Engineer: The target is the HicB-like antitoxin of toxin-antitoxin system domain-containing protein from Clostridia: MNKELNYYLNLTYSFNVRPDLDDGGYIVEFPDIRYCVGTGDTPEEAIGDAMIAKEEWIKAAYENQITIPEPGGSEDYNGRITLRIPKSLHRKIIETAKKEGVSANQFLNYLISTGIGKKDV

The starting antibody Fv, numbered sequentially along its heavy (H:) and light (L:) chains, is: VH: EVQLVQSGAEVKKPGSSVKVSCKASGGTFTDHYMSWVRQAPGQGLEWMGGIDLEDGETNYAQKFQGRVTITADESTSTAYMELSSLRSEDTAVYYCARGRSHFSHRISWGQGTLVTVSS VL: NFMLTQPHSVSESPGKTVTISCTRSSGSIESHSAYWYQQRPGSAPTTVIYRNSFRPSGVPDRFSGSIDSSSNSASLTISGLKTEDEADYYCQSSDVIELLSVFGGGTKLTVL

Folding the sequences together gives this model.
């Protein structure tokens, strides 16, 4: 990470505001920062909460030398997705990919493409 | 407003396991984070761990790592906390608590489940 | 890995103001926020302050929260104390990277 903390704190991240139909109030999310969620009883409170959450996450990520995603990735689609899966599925993916002589990434692309194709049918 | 209804009180022997359920009613089950918090008699609140109900990812406090398993079943809108190798010190009221994320302006709490560990 | 330290008990008369402290042992409380919960006997906790200083709807405005970065602490202030404010109060903070949470030891508020 070659950039200073203030570089990341001054980036402009797009965010979405939606009503929370389950718990009441509003939810604010940043498409480019998965873990930053703000909530509040009004849109203004939820946005304020989200901006604090973003600043907190960026500072902590910078201190721990974790890569901070930059804005615009979701709008331009860079072909990268972070995926979390159960440990048993993770093992099966790795073992099957090795058996087939392909990378785990190639095998996942195959599975995702097949699944999307079936839904469209 | 979501309501969280937990399973009834249990009496367990040392060395056994307990599995407490927490059924969410109203709203969408996924797209939330469910925590488990316990409180021994006369003591403070102690966070045990939680689960992201969308992707099943769990986080556990170091004290409980290896003894606690948190799971969820979307088809029944129910989360579970299983604590193994029970000791008398595990006697407590166990709460489920749900928010939009770890850091929500509102947290819904279950009514609590008393687990008593005695010989 | 961090701890939150609260006084074991505080007391004050009706109509007065009390402040309950919560000191974080490591990592900046400014970067990880503080949350406050009220628990009455026999009941589940309820949120009175979230994200340092915000109140959920239904919480009276005599409850307020603040952060002091120099002492690495959060404070819950209750003004115009009422007898129904007699309860246990817990602070909570998190590790936003590891997604871990910690409660303070709790403070018993007595309204004399």

Analyst: All structures and binding outcomes here are computed predictions, not measurements.

Engineer: The first design is L:L99R, in CDR-L3, where the leucine rests against the target's Tyr35. What does arginine do?

Analyst: Predicted affinity increases, and this becomes the working design. L:Arg99 still lies against Tyr35, perhaps adding an attraction between its positive charge and the aromatic ring. Elsewhere, H:His32 gains a hydrogen bond to target Asp23, while H:Ser101 leaves target Val37 and L:Ser57 loses a hydrogen bond to target Asp41.

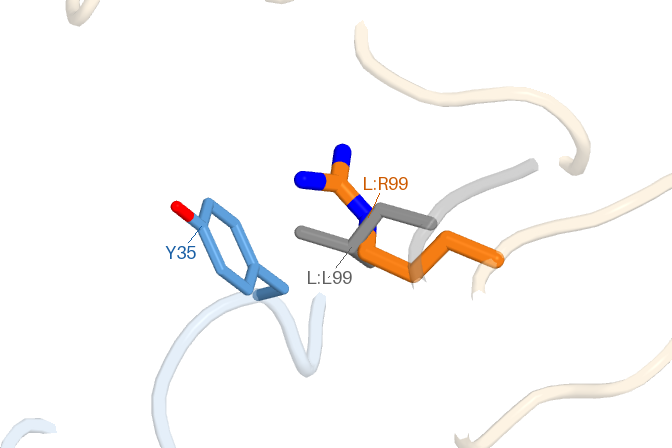
L:L99R beside target Tyr35, with the old side chain gray, the new one orange and the target blue. Only one of the repeated predictions is pictured each time, with dashes for its possible hydrogen bonds; some don't hold up in repeat predictions, and the text doesn't count them.

Engineer: What about H:H32Y + L:L100I? In CDR-H1, H:His32 touches target Asp22 and hydrogen-bonds to Asp23. L:Leu100, in CDR-L3, has no lasting contact with the target.

Analyst: It ranks about the same, so the working design stays. H:Tyr32 keeps the bond to Asp23 and leans on that residue instead of Asp22, while L:Ile100 stays off the target. This looks like an even trade.

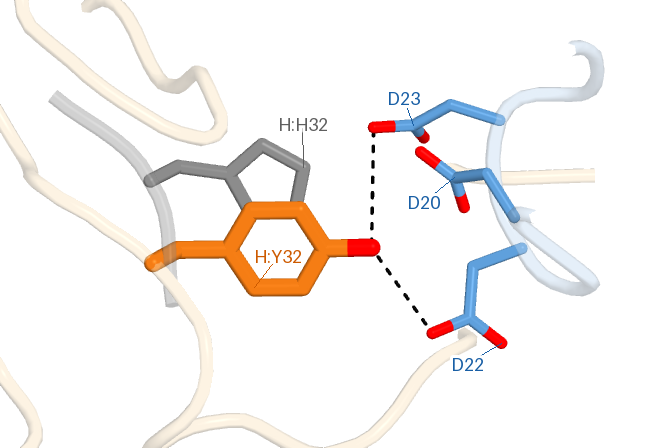
H:H32Y with target Asp20, Asp22 and Asp23.

Engineer: Next is L:S31H + L:F54H. L:Ser31 in CDR-L1 touches target Ala60, and L:Phe54 in CDR-L2 covers target Gly48, Asp49 and Ile52.

Analyst: The pair is computed to be unfavorable and is dropped. L:His31 reaches target Lys59 as well as Ala60 and hydrogen-bonds to Glu63, but L:His54 only grazes Ile52. Losing the phenyl ring's cover of the target helix may be the cost, though other contacts also shift and neither substitution is isolated.

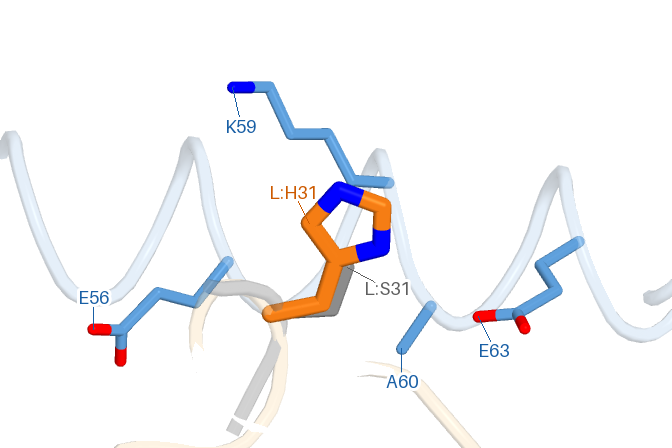
L:S31H with target Glu56, Lys59, Ala60 and Glu63.

Engineer: H:G99A + H:F103N changes CDR-H3. The glycine just brushes target Asp23, and the phenylalanine has no consistent partner on the target. How does it fare?

Analyst: It is predicted to bind more tightly, and both substitutions are carried forward. H:Ala99 makes no steady contact and H:Asn103 only skims target Glu56, so direct contacts explain little. However, H:Arg106 gains hydrogen bonds to the target backbone at Gly24 and Gly40, and H:Ser101 returns to Val37. Meanwhile H:His32 lets go of Asp22 and Asp23, and H:Ser104 of target Thr39. The loop may settle into a better shape, through either substitution or both.

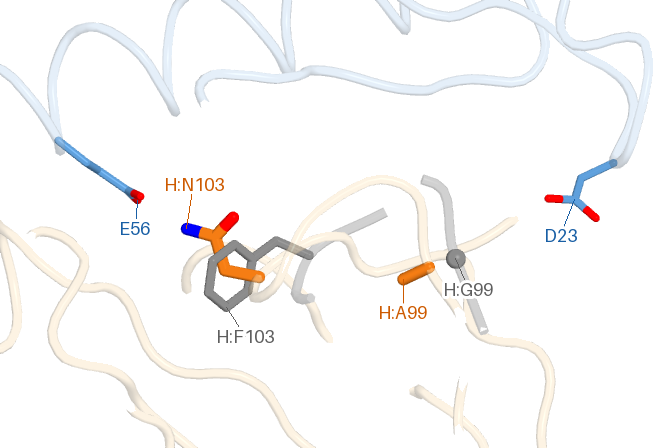
H:G99A + H:F103N with target Asp23 and Glu56.

Engineer: In this working design, L:Ser31 touches target Ala60 and hydrogen-bonds to Glu63. What happens with L:S31A?

Analyst: Predicted affinity is essentially unchanged, so serine stays. Alanine gives up the hydrogen bond and sits against target Lys59 and Ala60. The bond may be worth little, or the added packing may offset its loss.

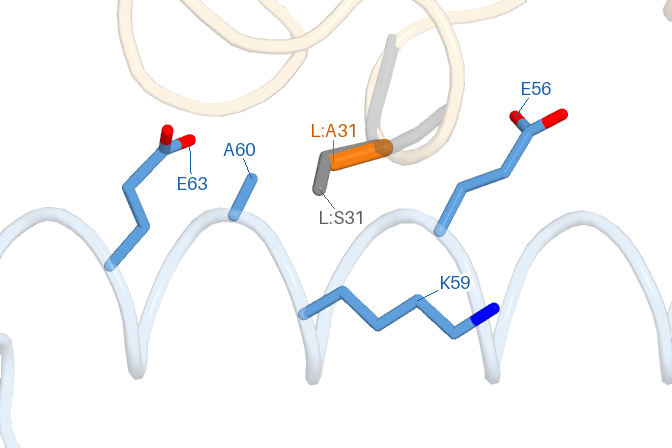
L:S31A with target Glu56, Lys59, Ala60 and Glu63, the old binder overlaid on the new pose.

Engineer: And L:S31N, replacing that same serine beside Ala60 and Glu63?

Analyst: It ranks level with the working design and is not adopted. Asparagine keeps the Glu63 bond and touches target Lys59 instead of Ala60. The position seems to accept several small side chains.

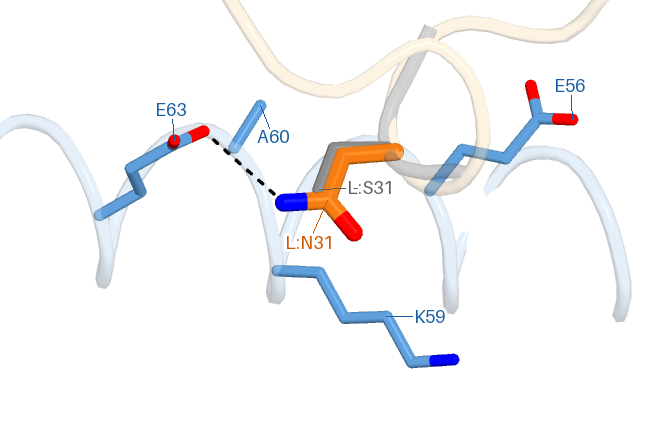
L:S31N overlaid near target Glu56, Lys59, Ala60 and Glu63.

Engineer: How about H:G27R + L:F54M? H:Gly27 in CDR-H1 has a glancing contact with target Asp22, and L:Phe54 now rests on target Ile52.

Analyst: The pair is computed to be neutral, and the working design stands. H:Arg27 meets target Leu21 and forms a backbone hydrogen bond with Asp22, which also gains a bond from H:Thr28. But L:Met54 has no stable contact, and H:Arg100 loses its salt bridge to Asp22. Gains and losses may cancel.

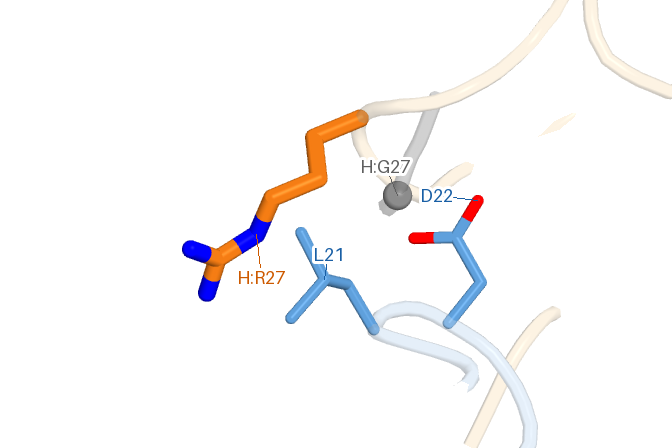
H:G27R overlaid near target Leu21 and Asp22.

Engineer: L:Ile97 in CDR-L3 nestles among target Trp57, Ala60, Ala61 and Ile66. What does L:I97F do?

Analyst: Predicted affinity decreases, so isoleucine is retained. Phenylalanine still reaches Trp57, Ala60 and Ile66, but misses Ala61. Both side chains are hydrophobic, so the likely difference is shape, with a compact branched residue fitting this patch better than a flat ring.

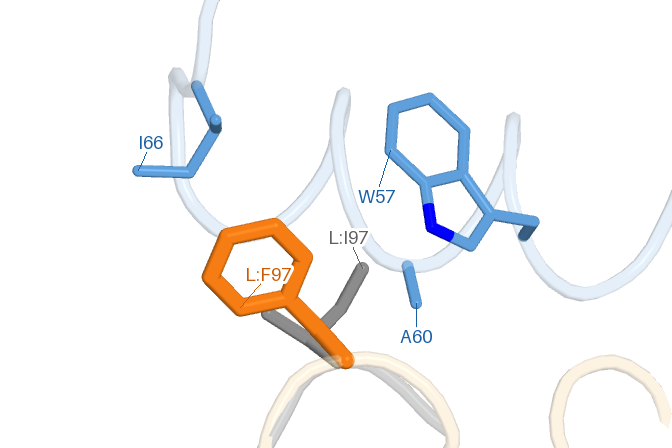
L:I97F overlaid near target Trp57, Ala60 and Ile66.

Engineer: Take L:S31N + L:R99E. The serine contacts target Ala60 and Glu63, and the arginine lies against target Tyr35.

Analyst: That design ranks lower and is set aside. L:Asn31 again touches Lys59 and bonds to Glu63, whereas L:Glu99 hardly reaches Tyr35. H:Asp55 and H:Glu57 lose their hydrogen bonds to that tyrosine, and L:Arg51 loses packing against target Asp49. Because L:S31N alone is neutral, the glutamate is the likelier cause.

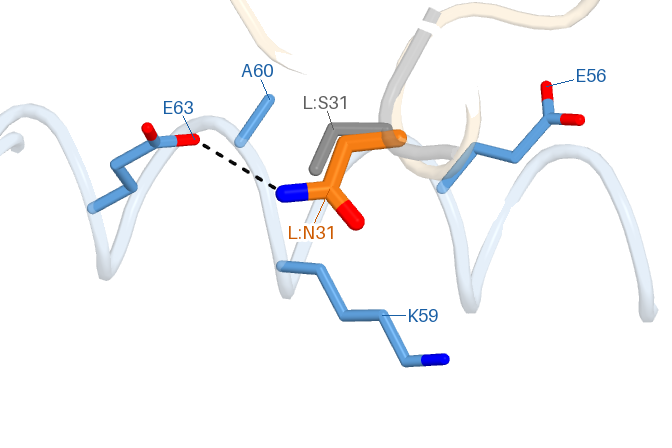
L:S31N overlaid near target Glu56, Lys59, Ala60 and Glu63.

Engineer: What of H:R100Q + L:S28Y? H:Arg100 in CDR-H3 forms salt bridges with target Asp20 and Asp22 and lies across Ile27 and Thr39, close to the like-charged Arg18. L:Ser28 in CDR-L1 grazes target Glu63.

Analyst: It is predicted to bind more weakly, and neither substitution is kept. H:Gln100 preserves the packing on the target strands and removes the like-charge pairing, but forfeits the salt bridges. L:Tyr28 leans on Glu63. The bridges plausibly outweigh any repulsion from Arg18, although the tyrosine's share cannot be separated.

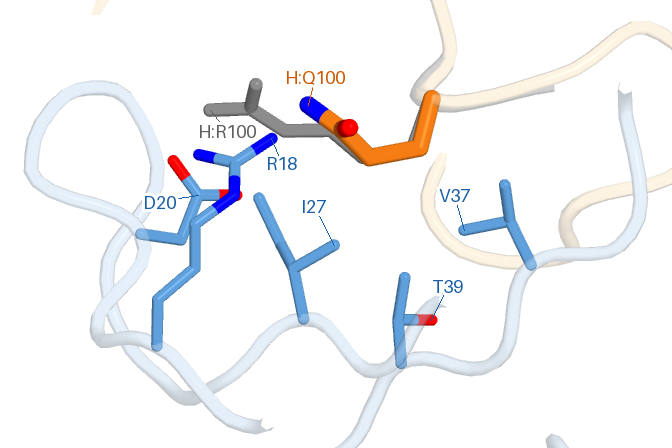
H:R100Q overlaid near target Arg18, Asp20, Ile27, Val37 and Thr39.

Engineer: L:Arg51 in CDR-L2 runs along target Asp49, Ile52 and Ala53, with salt bridges to Asp49 and Glu56. How does L:R51M compare?

Analyst: It is predicted to destabilize the complex greatly, so arginine stays. Methionine touches Ile52, Ala53 and Glu56 but cannot pair with the helix's acidic groups, which probably explains the drop. New salt bridges elsewhere, from H:Glu54 to target Arg80 and from H:Arg100 to target Asp23, do not compensate.

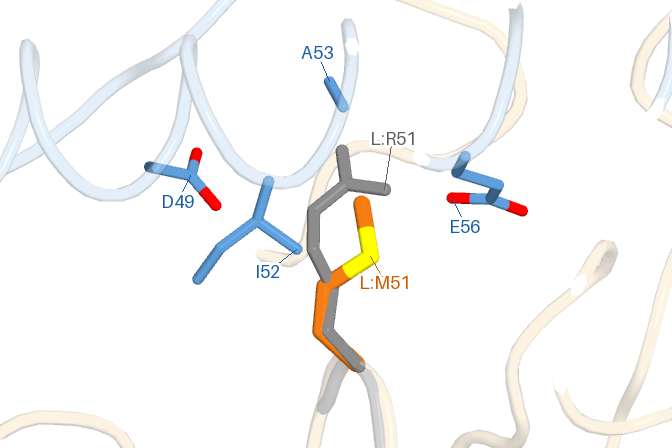
L:R51M overlaid near target Asp49, Ile52, Ala53 and Glu56.

Engineer: Now L:I29L + L:S31A, both in CDR-L1. The isoleucine has no regular target contact, and the serine meets target Ala60 and Glu63.

Analyst: This ranks higher and becomes the working design. L:Ala31 sits against target Lys59 and Ala60, L:Leu29 stays off the target, and L:Ser28 gains a hydrogen bond to Glu63. Since L:S31A alone is neutral, the leucine seems to matter, by itself or together with alanine, perhaps by adjusting how the loop sits.

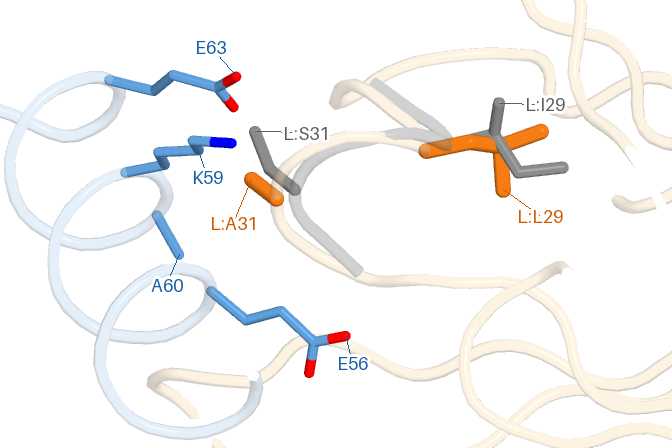
L:I29L + L:S31A with target Glu56, Lys59, Ala60 and Glu63.

Engineer: On that background, what does L:R99E do alone? The arginine still rests on target Tyr35.

Analyst: The substitution is computed to be unfavorable and is not carried forward. Glutamate makes only marginal contact with Tyr35, and H:Asp55 again loses its hydrogen bond there. With arginine ranking above both leucine and glutamate, positive charge seems to suit this spot, where the binder already has acidic residues nearby.

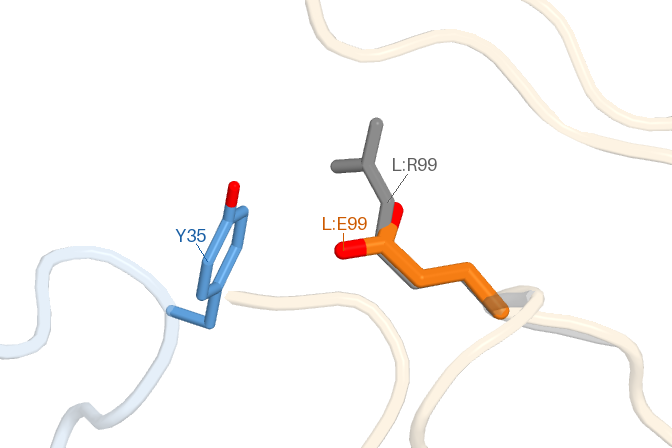
L:R99E overlaid near target Tyr35.

Engineer: H:Arg106 in CDR-H3 hydrogen-bonds to the target backbone at Asp23, Gly24 and Gly40 and forms a salt bridge with Asp41. What about H:R106T?

Analyst: Predicted affinity decreases sharply, and the working design keeps its arginine. Threonine holds no steady contact with the target. H:Arg100 shifts its salt bridge from Asp22 to Asp23, and H:Ile107 comes against Asp23. Threonine is uncharged and presumably too short to tie these target segments together.

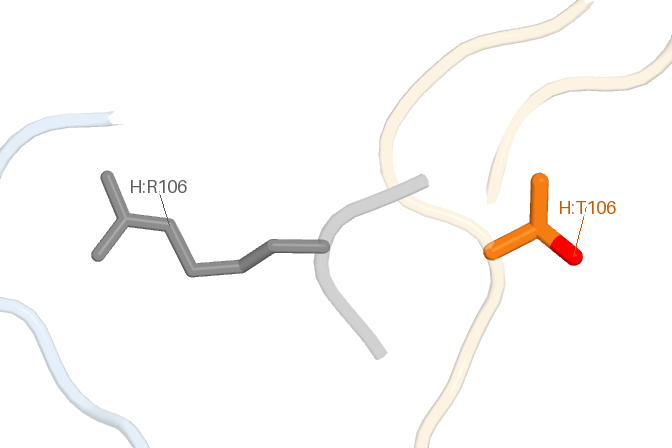
H:R106T overlaid, with no target residue near enough to draw.

Engineer: And H:T28I + L:S28T? H:Thr28 in CDR-H1 has a backbone hydrogen bond with target Asp22, and L:Ser28 bonds to target Glu63.

Analyst: The ranking hardly moves, so neither is adopted. Both bonds survive, probably because the first needs no particular side chain and threonine retains the hydroxyl for the second. L:Thr28 also presses against Glu63, with no evident benefit to the design.

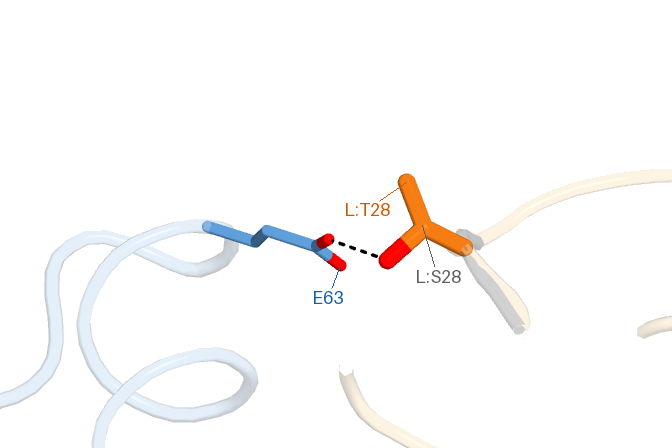
L:S28T overlaid near target Glu63.

Engineer: Which design ranks highest overall?

Analyst: The one with H:G99A + H:F103N + L:I29L + L:S31A + L:L99R, which is predicted to bind far more tightly than the start: VH: EVQLVQSGAEVKKPGSSVKVSCKASGGTFTDHYMSWVRQAPGQGLEWMGGIDLEDGETNYAQKFQGRVTITADESTSTAYMELSSLRSEDTAVYYCARARSHNSHRISWGQGTLVTVSS VL: NFMLTQPHSVSESPGKTVTISCTRSSGSLEAHSAYWYQQRPGSAPTTVIYRNSFRPSGVPDRFSGSIDSSSNSASLTISGLKTEDEADYYCQSSDVIERLSVFGGGTKLTVL

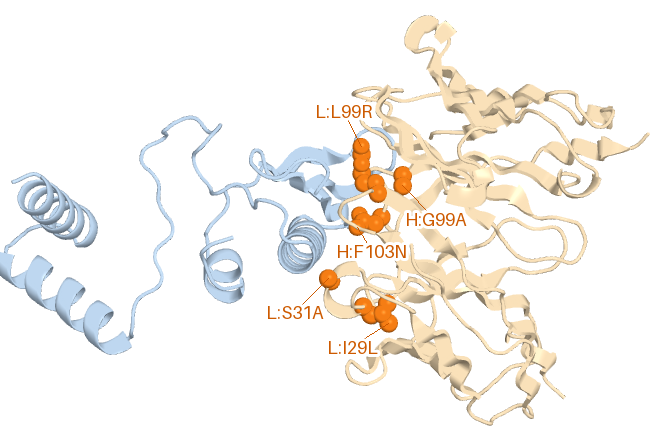
The whole final complex, with the target pale blue, the binder pale orange and side chains that differ from the start as orange spheres.

Engineer: What does this target want from a binder?

Analyst: The predictions favor long, positively charged side chains facing its acidic surface. The clearest cases are L:Arg51, spanning target Asp49 and Glu56, and H:Arg106, holding target Asp41 and nearby backbone. H:Arg100 at target Asp20 and Asp22 probably belongs with them, though that evidence comes from a paired substitution. Arginine is also preferred at L:99, against target Tyr35.

The hydrophobic patch around target Trp57 favors the branched L:Ile97, while the case for L:Phe54 on target Ile52 is less certain. Serine, alanine and asparagine all serve at L:31. Loop residues with little direct contact also appear to count, as in the favored pairs H:Ala99 with H:Asn103 and L:Leu29 with L:Ala31.

The predictions argue against replacing the salt-bridging arginines with neutral residues, putting an acid beside target Tyr35, or placing a bulky ring at L:97.